User: What surface does this nanobody cover on its target, a bacterial XRE family transcriptional regulator?

Target: MLELNIFGERLRKLRKERGLVMTDIAGLLDISTTQVNDLEKGKTGTSLQRLVILAEFYRVSTDYLLGITDDPAWRGEPTGQHPKASF

Starting nanobody: QVQLVESGGGLVQPGGSLRLSCAASGFRVIVYALAWFRQAPGKEREGVSWLEGIDDTTTYVDSVKDRFTISRHNANNTVYLQMNMLKPEDTAIYYCAARSFARSGRGPEAYQYWGQGTQVTVSS

Predicted structure:
């Protein structure tokens, strides 16, 4: 289950840890600073494209950003990486 | 206010080297895809080199491959183009450009922010 408050809080924490301001994230995602603020306050979600950009930029897993895990470990691989395990 | 300012252009003999610098202000170069373009007299502006991956993946047009190197220095918020083995056909105005990673494309139309350009002249 997606928890927008967790998503927003993790984004804000990551940004502050790197000494970035909202205008930096606005530029990264091609959105307004108001939209960055809404994301970080848990008022809105974002696109899959922007989710991937955030995960790659911050070097954390998409699962961490989405609140599925508390482990921020980066798991991204170059395009053409390998299918998941079977169910 | 977003600003890109190129420097380091000038006159150089064939076979020589120049390093172009592009100082950015109003944004951090780490959050943008970056490129150098050039425009020779009577020609369209063309891309020369791109730094388009968050992982610093670089791409070059064939005519400058192995001679030019794009790089980014995050601490001083500057983009560089090292140009070696310069040829008369490299003569052009060189432009630094930036676009959001959320945009796509390598042509000039994809790039949001531009410097004023710096002249590079390769002549005897």
């Amino acid at each position: 289950m997606l928890e927008l408050n967790i998503f927003g809080e993790r984004l804000r924490k990551l940004r502050k840890e790197r000494g970035l301001v909202m205008t930096d994230i606005a530029g990264l995602l091609d959105i307004s600073t108001t939209q960055v603020n809404d994301l970080e306050k848990g008022k809105t979600g974002t696109s899959l494209q922007r989710l991937v950009i955030l995960a790659e930029f911050y070097r954390v897993s998409t699962d961490y950003l989405l609140g599925i895990t508390d482990d921020p470990a980066w798991r991204g691989e170059p395009t053409g990486q390998h299918p998941k395990a079977s169910f | 206010q977003v600003q890109l300012v190129e420097s380091g252009g000038g006159l150089v003999q064939p076979g020589g080297s120049l390093r172009l610098s592009c100082a950015a202000s109003g944004f951090r170069v780490i959050v943008y895809a970056l490129a150098w373009f050039r425009q020779a007299p009577g020609k369209e502006r063309e891309g020369v080199s791109w730094l388009e991956g968050i992982d610093d993946t670089t791409t070059y047009v064939d005519s400058v491959k192995d001679r030019f190197t794009i790089s980014r220095h995050n601490a001083n918020n500057t983009v560089y183009l090292q140009m070696n083995m310069l040829k008369p056909e490299d003569t052009a105005i060189y432009y630094c450009a930036a676009r959001s990673f959320a945009r796509s494309g390598r042509g000039p139309e994809a790039y949001q922010y531009w410097g004023q350009g710096t002249q590079v002249t390769v002549s005897s």

Reply: It covers a mostly helical patch, where the target's hydrophobic L28, L29, I53 and F57 lie alongside G27, Q49 and the acidic D24, D30 and E56. All structures and binding effects here come from computation rather than measurement. Residues are numbered sequentially along each chain, not by an antibody scheme.

User: What does F101→V do in the binder's CDR3?

Reply: F101 rests against target L28. The variant scores level with the starting design, which stays in place. Valine touches target I53 instead, and binder Q112 loses its hydrogen bond to target D30. One hydrophobic contact may simply stand in for another.

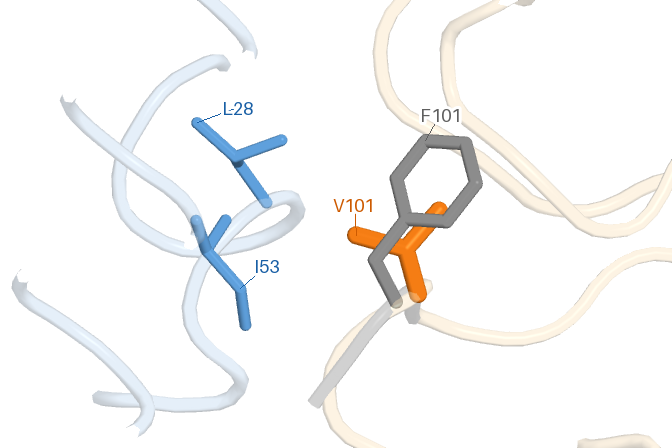
F101→V is shown near target L28 and I53, with the old side chain gray, the new one orange and target residues blue. Here and below, any dashes link polar atoms that lie close in one sampled model; the description keeps to bonds found in a majority of the models.

User: And I30→F/F101→P?

Reply: I30, in CDR1, only grazes target F57, while F101 meets target L28. This pair ranks higher and becomes the best design so far. F30 packs against target L20 and F57, and proline keeps the L28 contact, though binder Q112 loses its hydrogen bond. Fuller hydrophobic packing or a stiffer CDR3 could help, but their contributions cannot be separated.

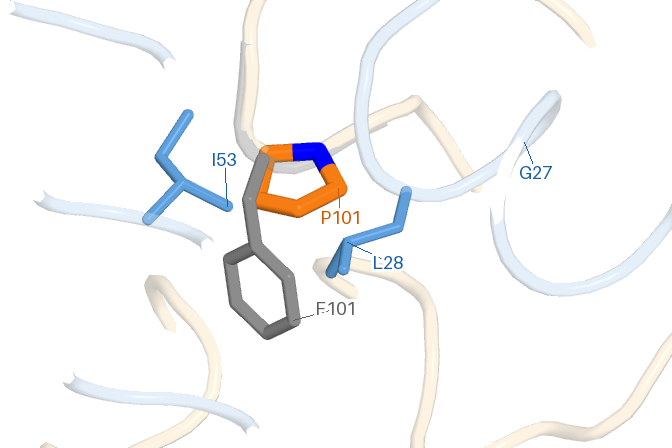
F101→P is shown with target G27, L28 and I53.

User: Building on that, what about V31→H/S100→L?

Reply: V31, in CDR1, touches target D24, L28 and F57. S100, in CDR3, sits against target D30 and hydrogen-bonds to the backbone of G27, L28 and D30. The variant scores far below the best design so far, with no reliable bound arrangement. Both replacements are bulkier and leucine lacks a hydroxyl, so crowding and lost hydrogen bonds are plausible causes.

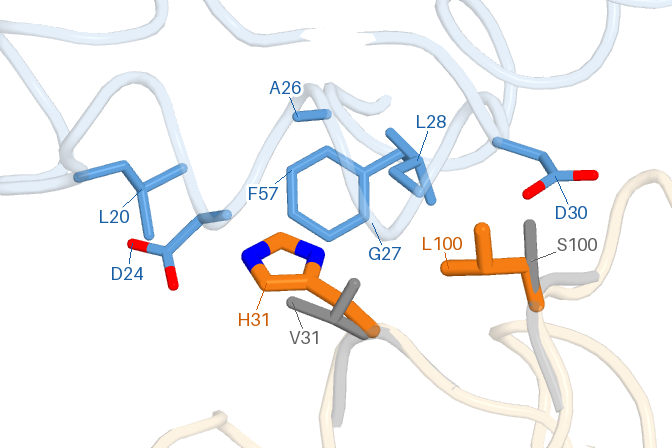
V31→H/S100→L is overlaid on the earlier pose, near target D24, G27, L28, D30 and F57.

User: How does R28→N fare?

Reply: Binder R28, in CDR1, lies against target D24 and forms a salt bridge with it. The ranking is essentially unchanged, so arginine stays. Asparagine hydrogen-bonds to D24, suggesting that a neutral polar partner can serve here.

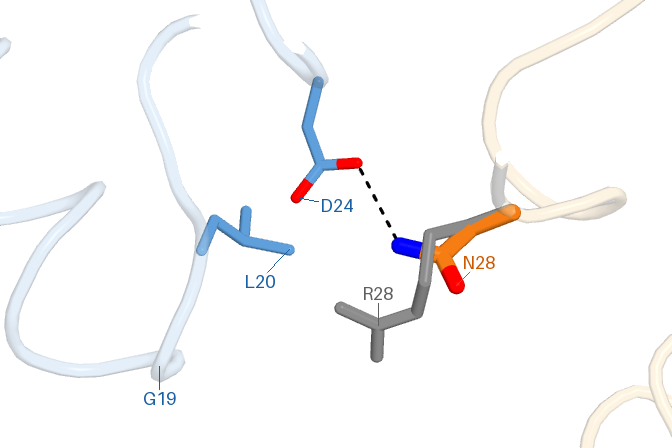
R28→N is shown with target G19, L20 and D24.

User: What about S100→N alone?

Reply: Serine bonds to the target backbone at G27, L28 and D30. With asparagine the design ranks far lower, and its placement is uncertain. Being polar is apparently not enough, perhaps because the amide cannot fit where a small hydroxyl does.

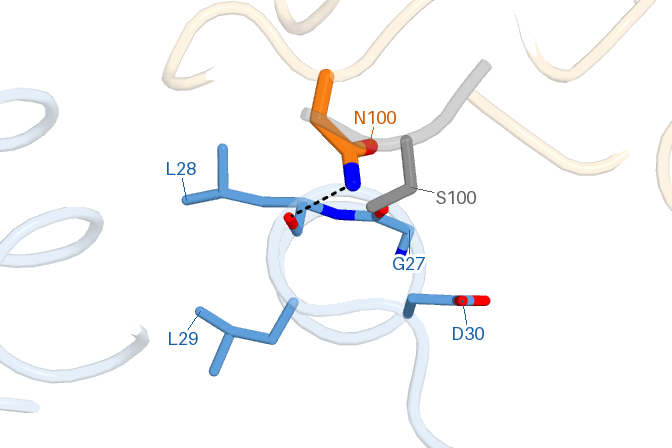
S100→N is shown beside target G27 through D30.

User: And Y32→H?

Reply: Y32, in CDR1, lies over target G27. Histidine scores far below it. The G27 contact persists and binder Q112 regains its bond to target D30, but binder V31 loses touch with target D24. Glycine leaves the backbone exposed, and tyrosine's larger ring may cover it better.

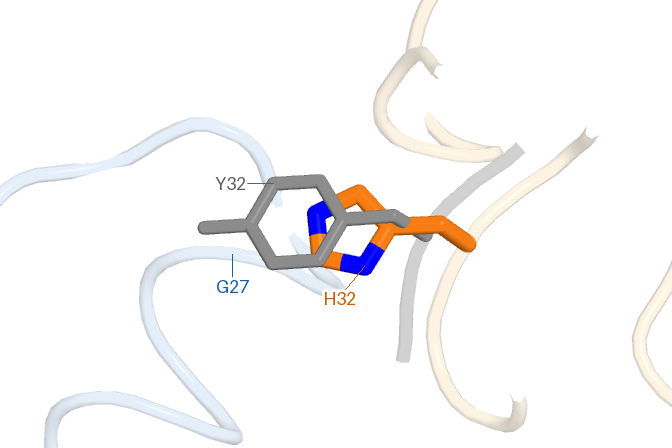
Y32→H is shown with target G27.

User: What happens with P101→F/R103→P?

Reply: In CDR3, P101 touches target L28, and R103 rests on target D30 through a salt bridge. The pair ranks far lower. No dependable pose emerges. Phenylalanine was tolerated at 101 in the starting design, so suspicion falls on the new proline, which removes a charge and restricts the backbone, but that effect is not isolated.

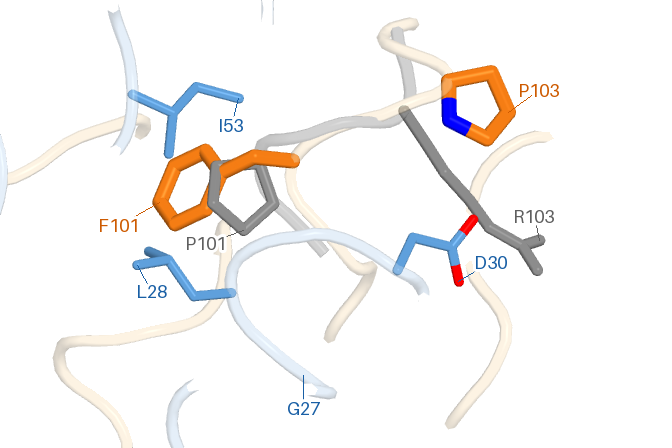
P101→F/R103→P is overlaid on the earlier pose, near target G27, L28, D30 and I53.

User: And A102→D/R103→K?

Reply: A102, in CDR3, touches target L29 and makes a backbone hydrogen bond to target Q49, while R103 pairs with target D30. This variant falls far below the best design so far and cannot be placed with confidence. Aspartate may be unwelcome near a leucine and an acid, or lysine may not reproduce arginine's geometry.

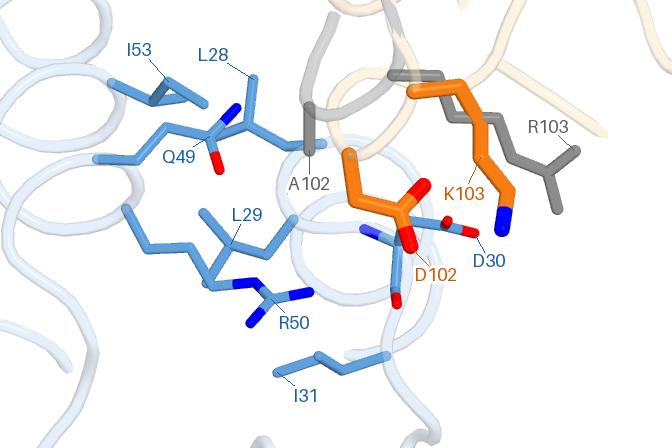
A102→D/R103→K is overlaid on the earlier pose, near target L29, D30, Q49 and R50.

User: What does I54→F do?

Reply: I54, in CDR2, contacts target E56 and F57. Phenylalanine scores above it and joins F30 and P101 in the best design so far. The ring keeps both contacts and also reaches target L28 and I53, probably filling out the hydrophobic patch.

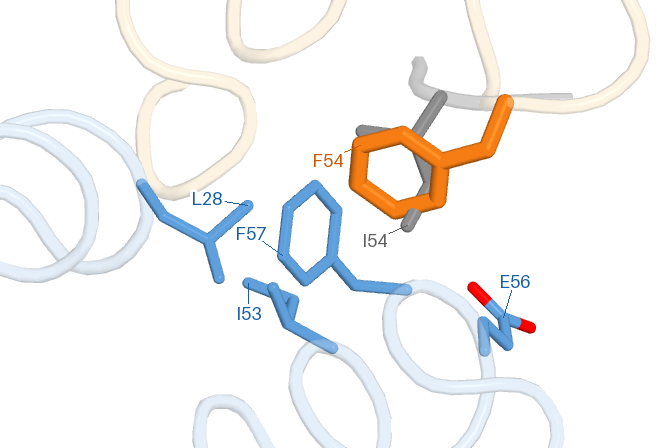
I54→F is shown with target L28, I53, E56 and F57.

User: From there, how about R28→N/V31→Y?

Reply: Binder R28 now bonds to the target's G19 backbone as well as pairing with D24, and V31 touches target D24, L28 and F57. The variant ranks far lower. The binder shifts: N28 has no lasting contact, Y31 keeps only target F57, F30 loses its packing, and Y32 rearranges against target G27 and L28. Since R28→N was neutral earlier, tyrosine's bulk is the likelier cause, although the background differs.

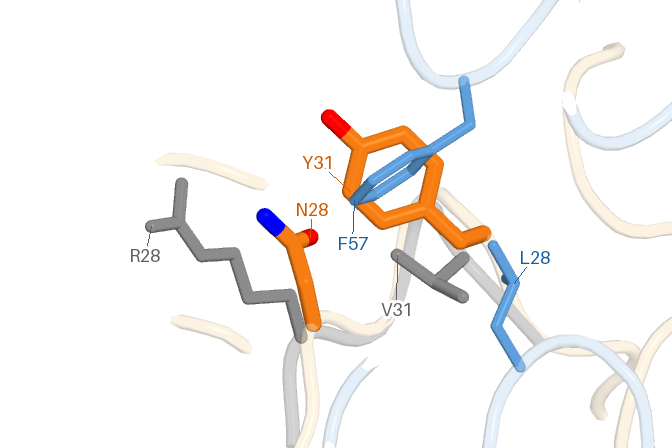
R28→N/V31→Y is shown near target L28 and F57, with the old binder overlaid on the new pose.

User: And F30→Y/Q112→F?

Reply: Binder F30 sits against target L20 and F57, while Q112, in CDR3, only brushes target D30. Together the mutations score far below the best design so far. Y30 keeps both contacts, F112 finds no stable partner, and binder R28 loses its salt bridge. The added hydroxyl may disturb CDR1, though either mutation could be responsible.

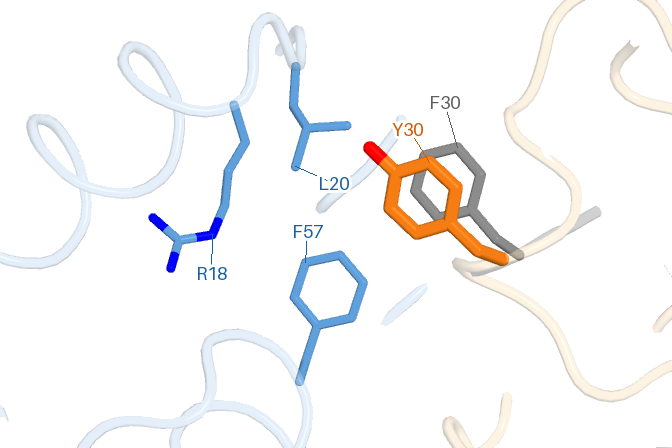
F30→Y is shown with target R18, L20 and F57.

User: What about A102→F/Q112→K?

Reply: A102 meets target L29 and Q49, and Q112 hardly reaches target D30. This one ranks lower. F102 retains alanine's contacts and adds packing against target D30, Q49, R50 and I53, while K112 makes no consistent contact. The ring may crowd the site, but lysine's share is unknown.

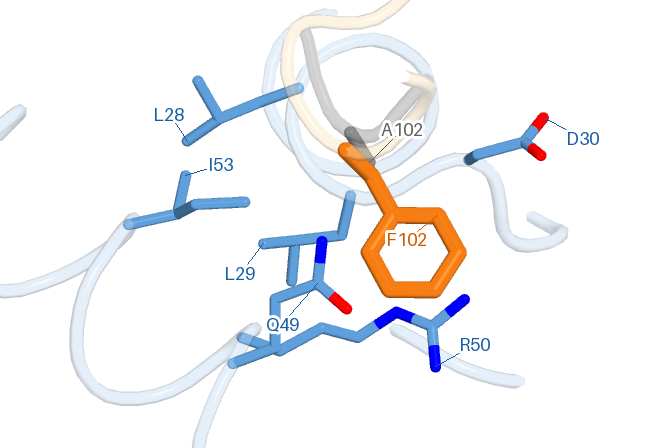
A102→F is shown with target L29, D30, Q49, R50 and I53.

User: How does F54→Y/S100→T compare?

Reply: F54 spans target L28, I53, E56 and F57, and S100 bonds to the target backbone. The pair scores far below the best design so far. Y54 retains only F57, T100 loses the bond to target D30's backbone, and binder R103 stops packing against D30. An extra hydroxyl or methyl may be enough to upset a close fit.

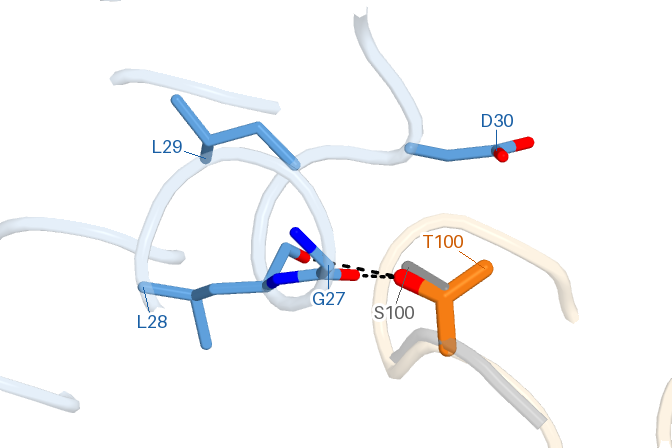
S100→T is shown beside target G27 through D30.

User: And S100→E?

Reply: Serine nestles against target D30 and the neighboring backbone. Glutamate ranks far lower, leaving no trustworthy pose. It is probably too long, cannot donate serine's side-chain hydrogen bond, and would bring a negative charge close to D30.

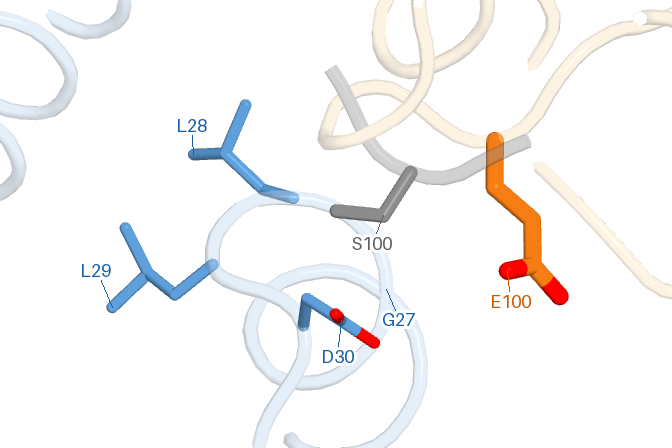
S100→E is shown beside target G27 through D30.

User: What does P101→W do?

Reply: Proline contacts target L28. Tryptophan scores far below it, despite keeping that contact and adding target I53. The contacts do not explain this, though such a large ring might strain the loop.

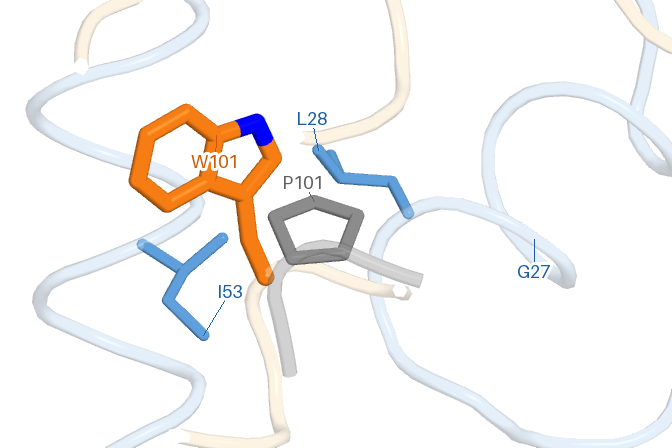
P101→W is shown with target G27, L28 and I53.

User: And R28→Q/A102→P?

Reply: R28 engages target G19 and D24, and A102 engages target L29 and Q49. The result ranks below the best design so far. Glutamine only skims D24. Proline keeps alanine's contacts and adds target D30 and I53, but binder S100 loses its bond to target L28's backbone. The lost polar interactions may outweigh the added packing.

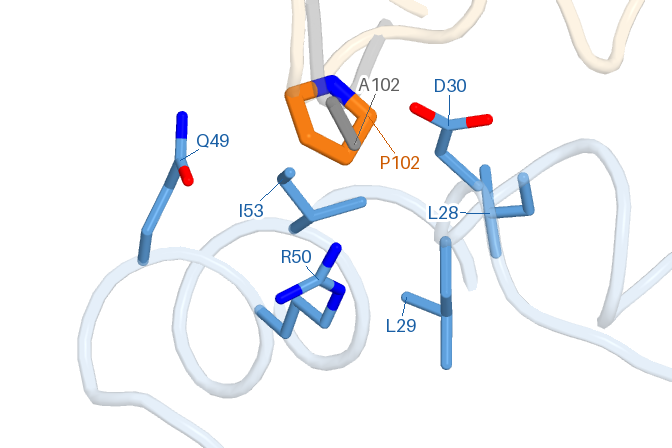
A102→P is shown with target L28, L29, D30, Q49 and I53.

User: What about A102→L by itself?

Reply: Alanine touches target L29, with its backbone bonded to target Q49. Leucine ranks far lower. It preserves both interactions and adds packing on target Q49, R50 and I53, while binder R103 loses its packing on target D30. A larger side chain may gain contacts at the expense of the loop's fit.

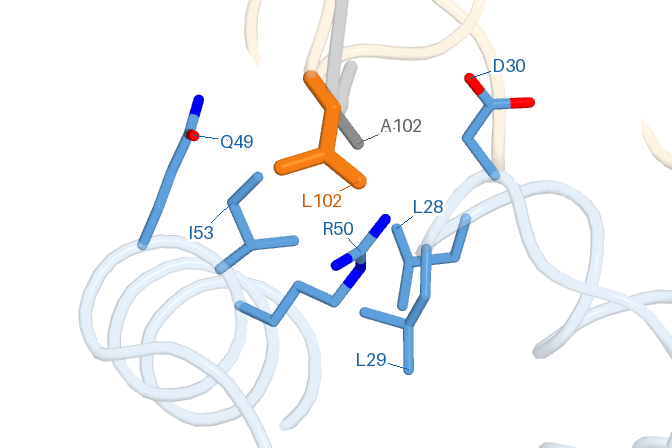
A102→L is shown with target L29, D30, Q49, R50 and I53.

User: How does Y32→H fare now that F54 is present?

Reply: Y32 still covers target G27. Histidine scores below tyrosine in this background too. It touches the same glycine, so the contacts offer no clear explanation, though poorer coverage by a smaller ring would fit both results.

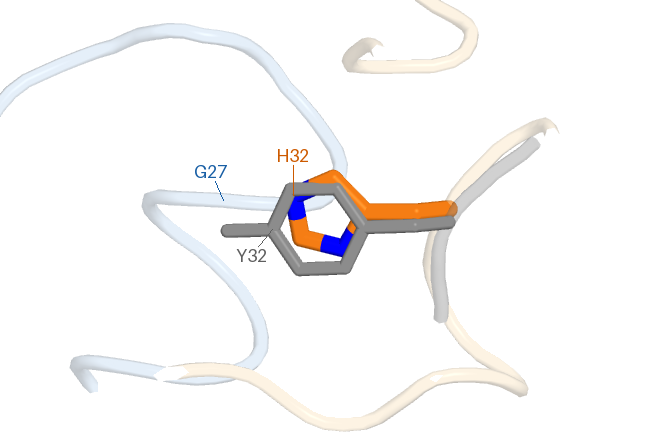
Y32→H is shown beside target G27.

User: And Y32→N/S100→P?

Reply: Y32 lies on target G27, and S100 bonds to the target backbone at G27, L28 and D30. The variant ranks far lower. N32 has no persistent contact, and P100 touches D30 without any of those bonds. Losing the ring and losing the hydroxyl could both contribute.

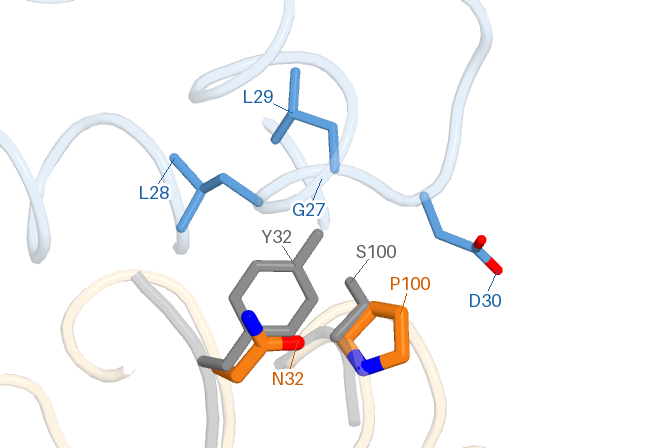
Y32→N/S100→P is shown beside target G27 through D30.

User: Which design comes out best overall?

Reply: The one carrying I30→F/I54→F/F101→P, which ranks far above the start and has a confidently predicted interface.

Its sequence: QVQLVESGGGLVQPGGSLRLSCAASGFRVFVYALAWFRQAPGKEREGVSWLEGFDDTTTYVDSVKDRFTISRHNANNTVYLQMNMLKPEDTAIYYCAARSPARSGRGPEAYQYWGQGTQVTVSS

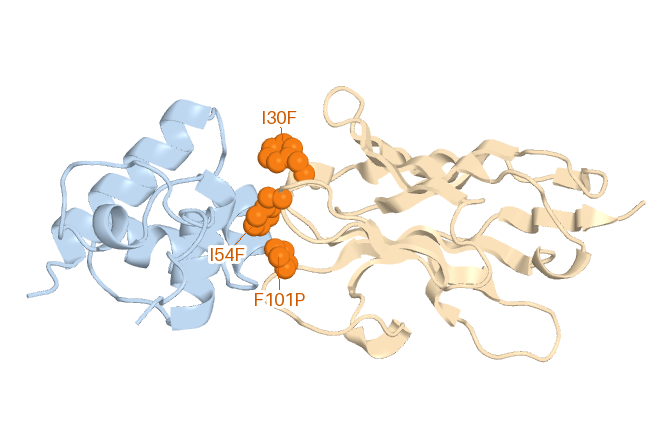
The whole final complex is shown with the target pale blue, the binder pale orange and side chains that differ from the start as orange spheres.

User: So what does this target want from a binder?

Reply: The predictions favor hydrophobic coverage of target L20, L28, I53 and F57, supplied by phenylalanines at binder positions 30 and 54 with a compact V31. F54 helps on its own, whereas F30 and P101 are supported as a pair. Tyrosine is preferred at binder position 32, over target G27.

In CDR3, they favor a small hydroxyl at 100 to bond with the target backbone, then proline and a small alanine. Binder R28 and R103 meet the acidic target D24 and D30, although asparagine can replace R28 in one background.

The predictions argue against replacing binder S100, enlarging A102, shrinking Y32 or putting tryptophan at 101. Variants with bulkier residues at binder position 31, tyrosine at 30 or 54, or a replaced R103 also rank lower, though each carries a second mutation. Extra contacts alone do not ensure stronger predicted binding, particularly when they disturb the fit around target G27 through D30.